The chemical problem at this site is that charged and greasy surfaces sit side by side. The target, an archaeal RelE/ParE family toxin from a type II toxin-antitoxin system, presents a cluster of lysines and arginines beside a loop carrying leucine, tyrosine and tryptophan, with a helix alongside. An antibody Fv has to compensate the charges it takes out of water while fitting around those rings and the exposed loop backbone.

Target sequence: MWELKETEEFEVQFHRLSGDIQERFEEQFKQVQEDPYSIGKPLGYKWFRELKNGGIRVYYLIYDEQVLVLFVGTSDKKNQQTVINIIKHNLKMFKDFIEKGEKKL

Starting Fv: VH: QVQLQQSGPELEKPGASVKISCKASGYTSTNANMNWVKQSHGKSLEWIGLIDPDDGETSYNQKFRGKATLTVDKSSSTAYMDLLSLTSEDSAVYFCARLEYNGSFRDYWGSGTPVTVSS VL: DIELTQSPAIMSASPGEKVTMTCSASSSVIGVHWYQQKSGTSPKRWIYDTSSLASGVPGRFSGSGSGNSYSLTISSVEAEDDATYYCQQALEDPLTFGSGTKVEIK

Structure prediction before any mutation:
Amino acid sequence: MWELKETEEFEVQFHRLSGDIQERFEEQFKQVQEDPYSIGKPLGYKWFRELKNGGIRVYYLIYDEQVLVLFVGTSDKKNQQTVINIIKHNLKMFKDFIEKGEKKL
Amino acid sequence: QVQLQQSGPELEKPGASVKISCKASGYTSTNANMNWVKQSHGKSLEWIGLIDPDDGETSYNQKFRGKATLTVDKSSSTAYMDLLSLTSEDSAVYFCARLEYNGSFRDYWGSGTPVTVSS
Amino acid sequence: DIELTQSPAIMSASPGEKVTMTCSASSSVIGVHWYQQKSGTSPKRWIYDTSSLASGVPGRFSGSGSGNSYSLTISSVEAEDDATYYCQQALEDPLTFGSGTKVEIK
């Protein structure tokens, strides 16, 4: 089973979503934990994926060496590209966080 | 085995439109978008755009906005590309592709649909 | 748009030779993917994330690089390697492909 972690930014964004949307994503998180490559659409890389529910996206990064998934943000369609670009500009920071083994970023 | 079956060759006049189909078969589910790629004779590959087969959301290369329109029919598992206002520069082979990365999925390509625009 | 320039455009090789082709990006990218296309066929993903071989790709193929400079190497070419190879970036929209390197096996 894969370990699931969240950034503080993701945690804040996710908990602002409606309860229905959170529940739909939480069901998908169970599938991500089983195999993060079997769900979530790749965003140009095997290790960068999105889940979609009700027009909302959740973004996650897959770290094979650590057997770990990091949830890094949410967006709607309007803000999708902006959030994707922010995540891509912070990949080194996310990797350093995961390699240090800290619980929150 | 997953297959992408594309519609056959098209021969058209300048100013006409064509609709190219790409039918997916041989799998139950996949988590990948349908991409469309243009290859002109003697040239490289150009990414046209993609469509989410579940909800029809699209993303386009800006170069192809107004030229190409991507749609899906979920009930028939078929993606479509409409090319509008054809010119000789639209003469190419057009591919549909699912560009998946590792796991249980591979990339899958249609065999291509040649479009020839005569003068 | 990120432009990918491949070099050489065309090369010839005899069976058993080592060949290397390059892909140069107009700005730094987070790795590249490589596609193989044989004449009259559709492209196939060959190498992904710079250095990972796609399923079924022979071990004589390798990829390397970082930033704006990447390469694909065939350690000992075989007749079946006669194809055009394209690099591709996925950092920025639109996704772009390189100009291609055509490998001709004598």
């Amino acid at each position: 089973m894969w370990e699931l972690k969240e950034t503080e930014e993701f945690e804040v964004q996710f908990h602002r979503l409606s309860g229905d949307i959170q529940e739909r994503f939480e069901e998908q998180f169970k599938q991500v934990q089983e195999d993060p490559y079997s769900i979530g659409k790749p965003l140009g890389y095997k290790w960068f994926r999105e889940l979609k529910n009700g027009g909302i996206r959740v973004y996650y990064l897959i770290y094979d060496e650590q057997v770990l998934v990091l949830f890094v943000g949410t967006s709607d369609k309007k803000n999708q590209q902006t959030v994707i670009n922010i995540i891509k500009h912070n990949l080194k920071m996310f990797k350093d966080f995961i390699e240090k083994g800290e619980k929150k970023l | 085995q997953v297959q992408l079956q594309q519609s056959g060759p098209e021969l058209e006049k300048p100013g006409a439109s064509v609709k190219i189909s790409c039918k997916a078969s041989g799998y139950t589910s996949t988590n990948a978008n349908m991409n469309w790629v243009k290859q002109s004779h003697g040239k490289s590959l150009e990414w046209i755009g993609l469509i989410d087969p579940d909800d029809g959301e699209t993303s386009y290369n800006q170069k192809f906005r107004g030229k190409a329109t991507l749609t899906v029919d979920k009930s028939s598992s078929t993606a479509y590309m409409d090319l509008l206002s054809l010119t000789s520069e639209d003469s190419a082979v057009y591919f549909c592709a699912r560009l998946e990365y590792n796991g249980s999925f591979r990339d899958y390509w249609g065999s291509g649909t040649p479009v020839t625009v005569s003068s | 748009d990120i432009e990918l320039t491949q070099s050489p455009a065309i090369m010839s090789a005899s069976p058993g030779e080592k060949v290397t082709m390059t892909c140069s990006a107009s700005s730094s990218v987070i790795g590249v993917h490589w596609y193989q296309q044989k004449s009259g066929t559709s492209p196939k993903r060959w190498i992904y994330d710079t250095s990972s071989l796609a399923s079924g790709v022979p071990g004589r193929f390798s990829g390397s690089g970082s930033g704006n400079s990447y390469s694909l190497t065939i350690s000992s070419v075989e007749a079946e390697d006669d194809a055009t190879y394209y690099c591709q970036q996925a950092l920025e929209d639109p996704l772009t492909f390189g100009s291609g390197t055509k490998v001709e096996i004598k």

Nothing here comes from a measurement; every structure and every effect on binding is predicted. Binder residues are marked VH or VL and numbered sequentially along each chain, not by an antibody scheme, and unmarked residues belong to the target. Each round makes a replacement in the incumbent, the best design so far.

Round 1 is VH Tyr101Ile, in CDR-H3. The tyrosine lies against Pro42, Tyr45 and Lys46, hydrogen bonds to the Gly44 backbone, and bonds to Arg49 through its own backbone. Carrying isoleucine, the Fv is probably a weaker binder than the incumbent. The new residue finds no lasting partner, and VH Glu57 loses its salt bridge to Lys52. New contacts from VH Asn102 to Ile39 and VL Tyr48 to Lys46 apparently cannot make up for the ring and its hydroxyl.

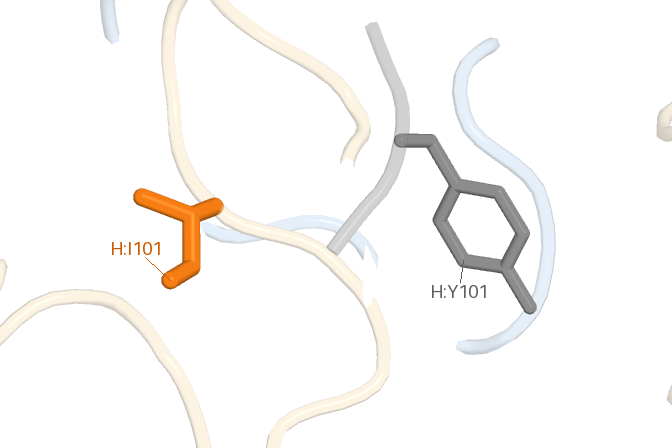
VH Tyr101Ile with the old binder laid onto the new pose, old side chain gray and new orange; target residues, blue in the close-ups, are too distant to appear here. Throughout, dashed lines are the polar contacts of just the one model drawn; the discussion ignores those that don't recur across predictions.

Round 2 is VH Asp55Asn, in CDR-H2, where the aspartate forms a salt bridge with Lys52. Were the binder to take this on, the predicted result would be a large loss of binding. The variant cannot be placed reliably on the target. Asparagine is nearly the same shape as aspartate, which points to the missing charge as the cause.

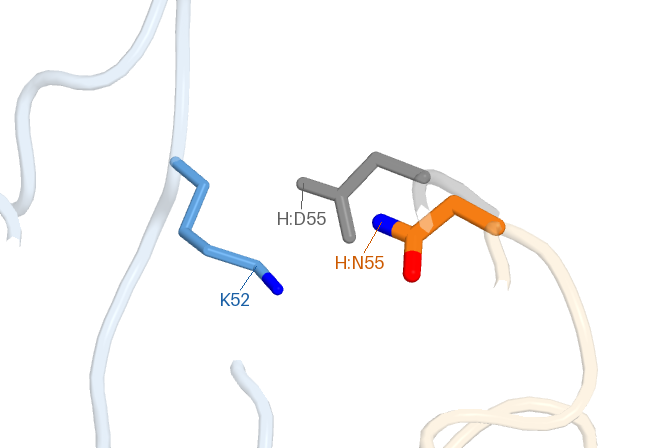
VH Asp55Asn beside target Lys52.

Round 3 is VH Gly103Leu, at a CDR-H3 glycine that only grazes Tyr37. The variant's computed affinity comes out about even with the incumbent's, so glycine stays. Leucine merely brushes Asp35, and probably buries too little surface to matter.

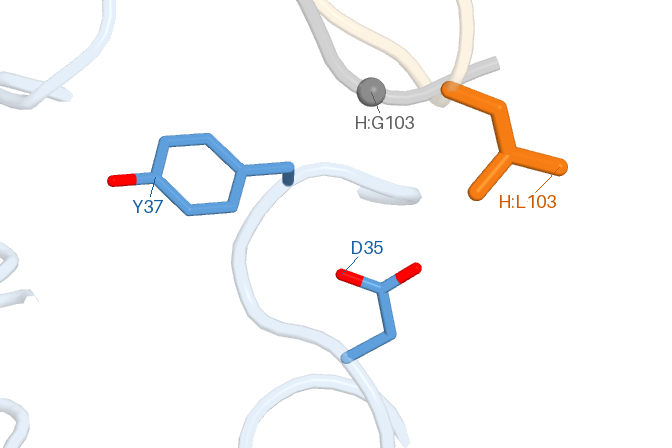
VH Gly103Leu with target Asp35 and Tyr37.

Round 4 is VH Asp55Thr, again at the partner of Lys52. For this variant, the modelled interface binds worse. No trustworthy pose emerges, but a neutral hydroxyl is presumably a poor substitute for a carboxylate facing a lysine.

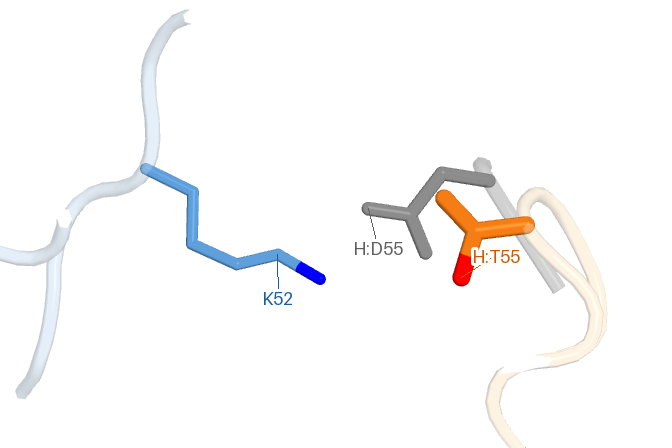
VH Asp55Thr beside target Lys52.

Round 5 alters the binder by VL Asp49Tyr, at a CDR-L2 aspartate that hydrogen bonds to Trp47. Its predicted grip on the target is thereby greatly loosened. The geometry of the complex becomes uncertain. A carboxylate is a good acceptor for an indole NH, and losing that pairing is a plausible cause.

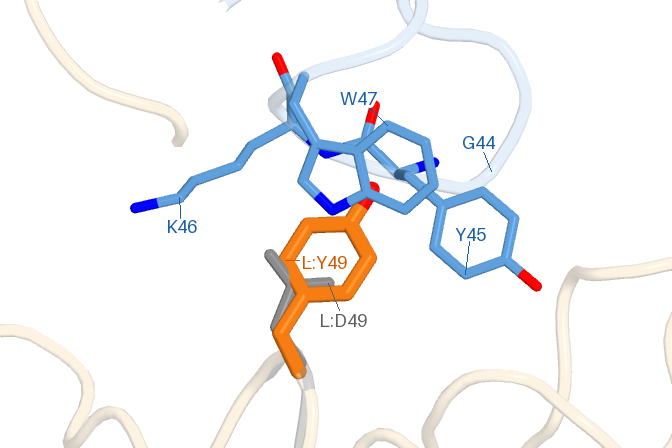
VL Asp49Tyr laid onto the earlier pose, with target Gly44, Tyr45, Lys46 and Trp47.

Round 6 is VL Ala90Glu, in CDR-L3. The alanine rests against Gly44, and its backbone hydrogen bonds to Lys88. The computed verdict is strongly destabilizing for binding, and no dependable pose is found. My inference is that a long, charged side chain has no room so close to the target's loop, however basic the surroundings are.

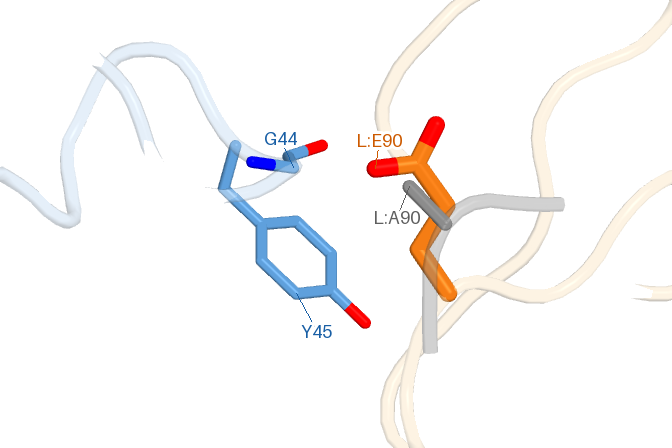
VL Ala90Glu with target Gly44 and Tyr45.

Round 7 is VL Asp49Phe, at the hydrogen bond partner of Trp47. With phenylalanine, the Fv is probably a far weaker binder than the incumbent. Its placement is unresolved. Like tyrosine, this ring removes the carboxylate, and it offers no polar group in exchange.

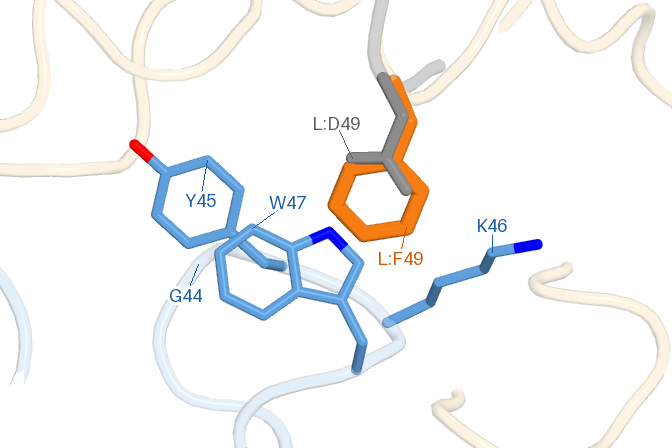
VL Asp49Phe laid onto the earlier pose, with target Gly44, Tyr45, Lys46 and Trp47.

Round 8 is VH Asp55Ile, putting a branched hydrocarbon where aspartate pairs with Lys52. Set against the incumbent, its predicted affinity comes out behind. Isoleucine makes only glancing contact with Arg57. VL Ala90 gains a backbone hydrogen bond to Tyr45, which seems too little to repay the lost salt bridge.

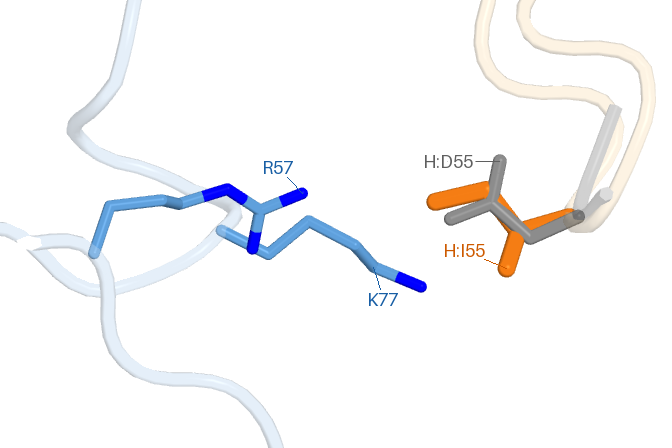
VH Asp55Ile with target Arg57 and Lys77, the old binder laid onto the new pose.

Round 9 is VL Asp49Asn, turning the acid that bonds to Trp47 into its amide. For this variant, the interface is expected to bind far worse, and there is no convincing pose to inspect. Because a residue of the same size fares as badly as the rings, bulk alone cannot explain the series. The carboxylate itself seems to matter.

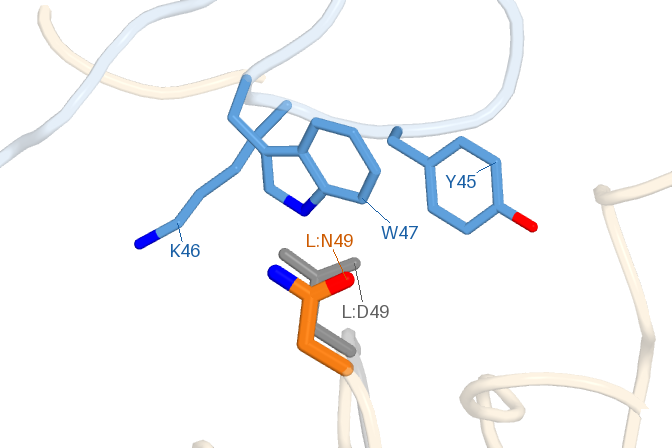
VL Asp49Asn laid onto the earlier pose, with target Tyr45, Lys46 and Trp47.

Round 10 alters the binder by VH Asp55Tyr, at the salt bridge to Lys52. Its modelled grip is thereby loosened. The tyrosine does settle against Lys52, but packing on a lysine is apparently worth less here than pairing with its charge.

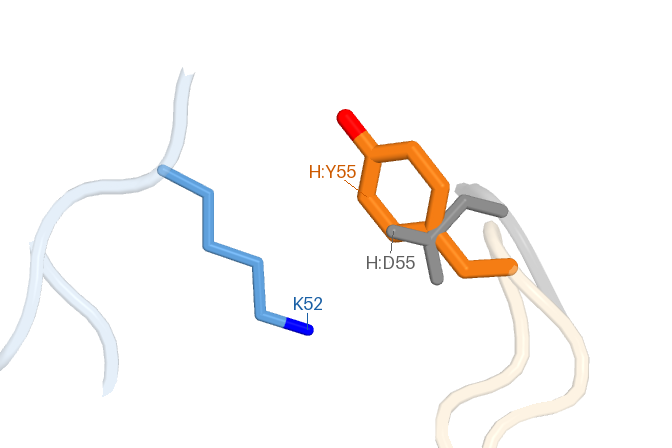
VH Asp55Tyr beside target Lys52.

Round 11 is VL Ile30Trp, in CDR-L1. The isoleucine nestles against target Trp47 and Leu91, and its backbone hydrogen bonds to Tyr45. The predicted verdict is destabilizing for binding. Tryptophan keeps both packing partners and also reaches Lys92 and Lys95. Its backbone bond to Tyr45 disappears while VL Ala90 gains one, and VH Glu57 loses its salt bridge to Lys52. The larger ring may nudge the whole Fv, so that extra local contact costs something elsewhere.

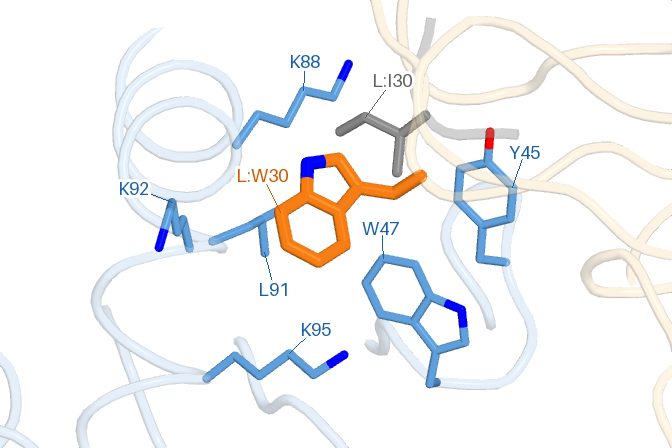
VL Ile30Trp with target Tyr45, Trp47, Lys88, Leu91, Lys92 and Lys95.

Round 12 is VL Leu91Pro, in CDR-L3. The leucine lies against Lys88, and its backbone hydrogen bonds to both Tyr45 and Lys88. Carrying proline, the Fv is probably a stronger binder, and it becomes the incumbent.

Proline trades those contacts for packing against Leu43 and Ile84. Other residues take over the backbone hydrogen bonds, VL Ser28 to Lys88 and VL Ala90 to Tyr45, and VL Asp49 now presses against Tyr45. In exchange, VH Glu57 loses its salt bridge to Lys77, VL Tyr48 its packing on Lys46, and VL Ala90 its packing on Gly44. The likely benefit is a compact ring that suits the hydrophobic patch and perhaps stiffens the loop, though so much shifts that no single contact can take the credit.

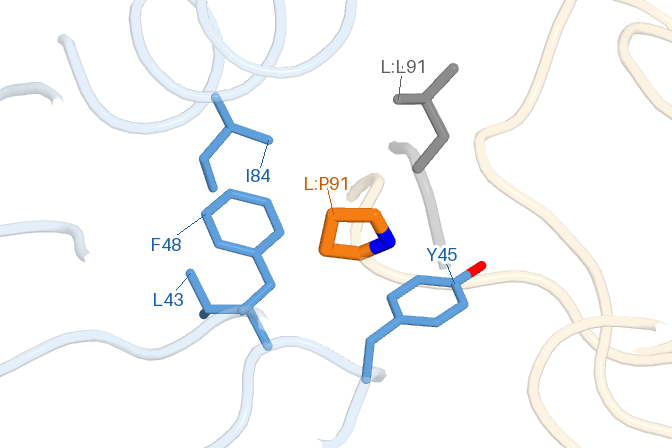
VL Leu91Pro with target Leu43, Tyr45, Phe48 and Ile84, the old binder laid onto the new pose.

Round 13 is VL Gly31Glu, at a CDR-L1 glycine whose backbone hydrogen bonds to Tyr45. Were the binder to take this on, the expected result would be a severe loss of binding. No reliable arrangement of the complex is found. Glycine may allow a close approach, or a backbone shape, that glutamate cannot match.

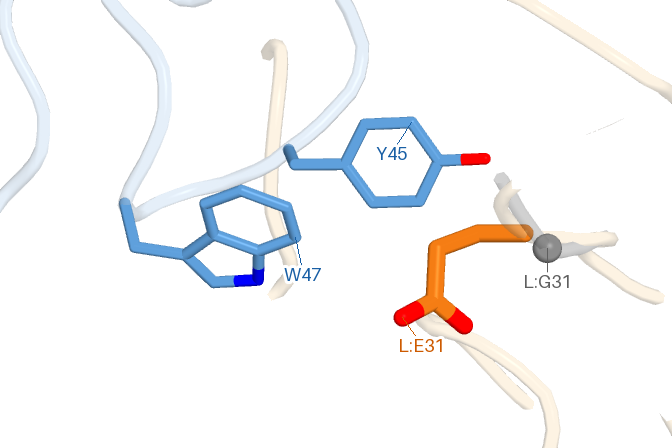
VL Gly31Glu laid onto the earlier pose, with target Tyr45 and Trp47.

Round 14 is VL Val32Lys, at the neighbouring residue, which only skims Tyr45. The variant's computed affinity comes out far behind the incumbent's. Its pose is uncertain, and the valine's slight contact does not explain so large a drop. The valine may instead support the shape of CDR-L1.

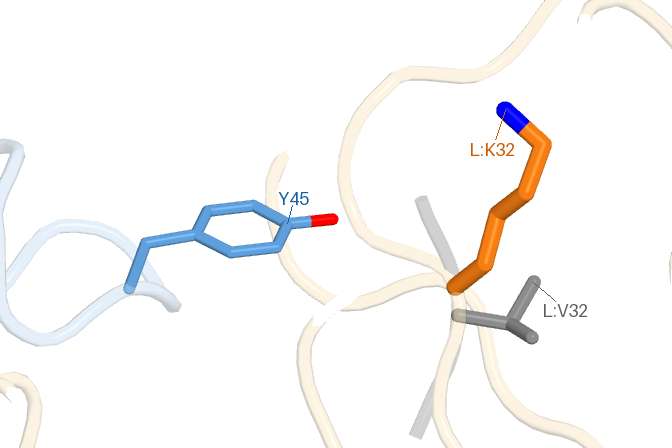
VL Val32Lys laid onto the earlier pose, with target Tyr45.

Round 15 is VH Gly103Asp. In the current incumbent, this glycine lightly touches Tyr37 and Arg49. For this variant, the interface is predicted to bind better, and the replacement is carried forward with VL Leu91Pro. The contacts do not show why: aspartate only grazes Tyr37, and VH Asn102 loses a hydrogen bond to Arg49. Longer-range attraction to the basic site is one possibility. That would fit leucine's lack of effect, although leucine was tried in an earlier incumbent.

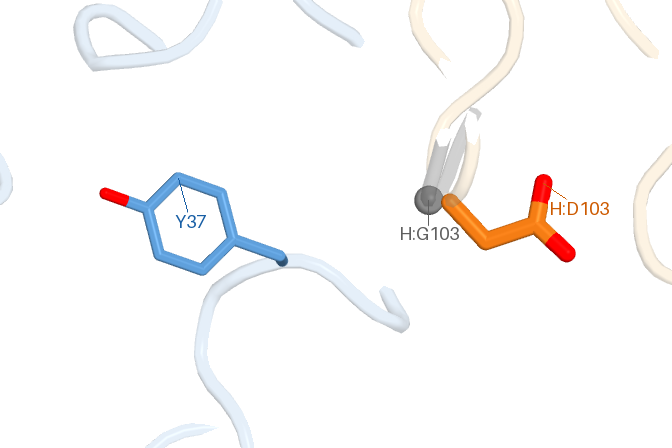
VH Gly103Asp beside target Tyr37.

Round 16 alters the binder by VL Asp93Tyr, at a CDR-L3 residue whose backbone hydrogen bonds to Gln81 in the target's helix. Its predicted grip is thereby tightened, and this variant becomes the incumbent. Tyrosine keeps the backbone bond and also packs against Gln81. The gain probably comes from adding contact surface where the carboxylate had no steady partner.

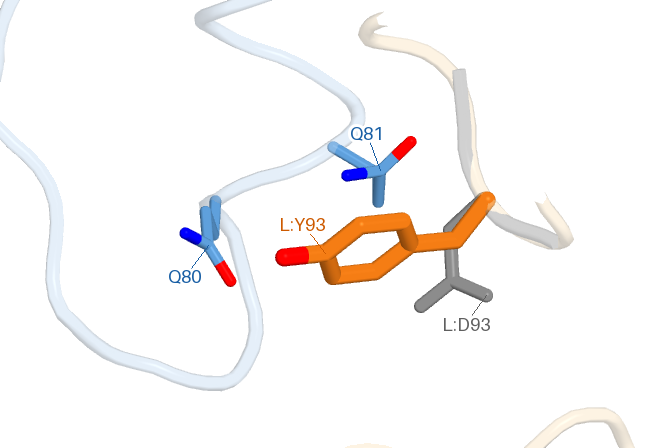
VL Asp93Tyr with target Gln80 and Gln81.

Round 17 tries VH Asp55Asn in this updated incumbent, where the aspartate still pairs with Lys52. The modelled verdict is strongly destabilizing for binding. Asparagine holds no persistent contact with the target, and the Fv adopts a different pose. The gains elsewhere do not appear to make this charge dispensable.

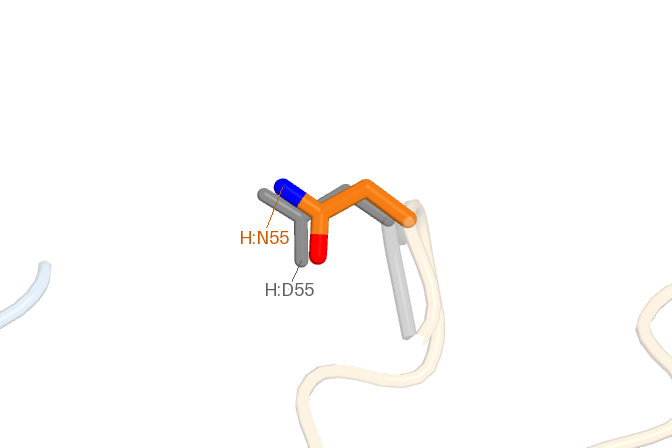
VH Asp55Asn with the old binder laid onto the new pose and no target residue near enough to draw.

Round 18 is VL Pro91Ile, at the proline seated against Leu43 and Ile84. Carrying isoleucine, the Fv is probably a much weaker binder than the incumbent. The side chain meets Tyr45 and Phe48 instead. VL Ala90 regains its contact with Gly44, but VL Asp49 no longer packs against Tyr45, and VL Tyr93 loses its backbone bond to Gln81. Since both leucine and isoleucine trail proline, its shape and backbone constraint likely matter more than hydrophobicity alone.

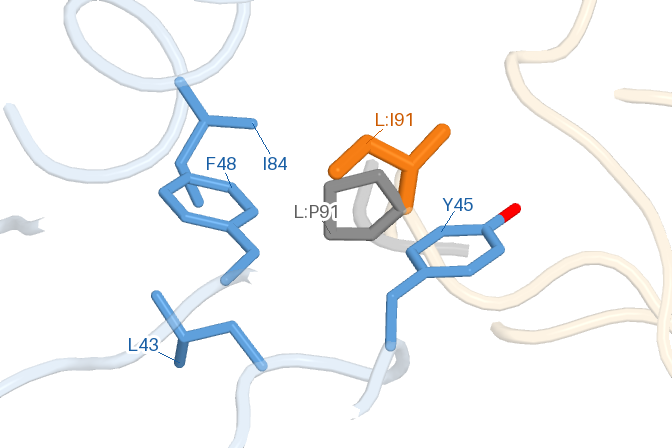
VL Pro91Ile with target Leu43, Tyr45, Phe48 and Ile84.

The best design overall is the one from round 16, combining VH Gly103Asp with VL Leu91Pro/Asp93Tyr. It is predicted to bind far better than the starting Fv, and its interface is modelled with confidence.

Final Fv: VH: QVQLQQSGPELEKPGASVKISCKASGYTSTNANMNWVKQSHGKSLEWIGLIDPDDGETSYNQKFRGKATLTVDKSSSTAYMDLLSLTSEDSAVYFCARLEYNDSFRDYWGSGTPVTVSS VL: DIELTQSPAIMSASPGEKVTMTCSASSSVIGVHWYQQKSGTSPKRWIYDTSSLASGVPGRFSGSGSGNSYSLTISSVEAEDDATYYCQQAPEYPLTFGSGTKVEIK

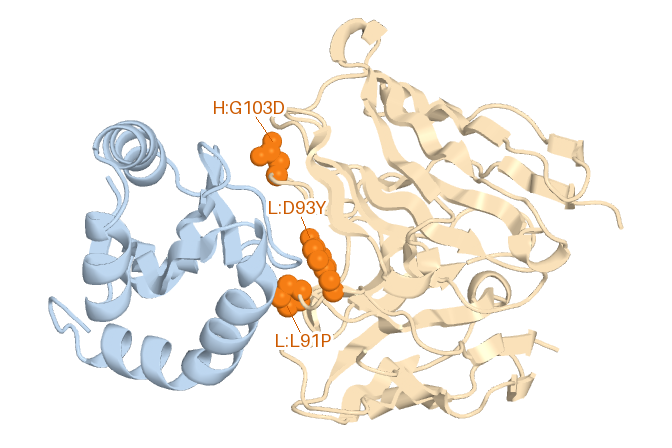
The whole final complex, with the target pale blue, the binder pale orange, and the side chains that differ from the start as orange spheres.

On the basic side of this site, the predictions favor an acidic CDR-H2. VH Asp52 pairs with Lys41 and Lys52, VH Asp55 with Lys52, and VH Glu57 with Lys52 and Arg57. Only VH Asp55 is varied here, and every neutral replacement tried lowers predicted binding. In CDR-H3, VH Glu100, Asn102 and Phe105 contact the target in the final model. Aspartate is favored at VH 103 and tyrosine over isoleucine at VH 101, although neither is among that model's main contacts.

Around the aromatic loop, the predictions favor a close fit from modest side chains: isoleucine at VL 30, glycine at VL 31, valine at VL 32 and alanine at VL 90, with VL His33 against Tyr45 and a carboxylate at VL 49 facing Trp47. Toward the helix, they favor proline at VL 91 against Leu43 and Ile84 and tyrosine at VL 93 against Gln81, while VL Glu92 pairs with Lys88.

They argue against neutralizing VH Asp55 or VL Asp49, even with asparagine, and against putting bulky or charged residues at the snug VL positions beside Gly44, Tyr45 and Trp47. Although the site is basic, added negative charge is favored only at its edge, at VH 103, among the positions tried.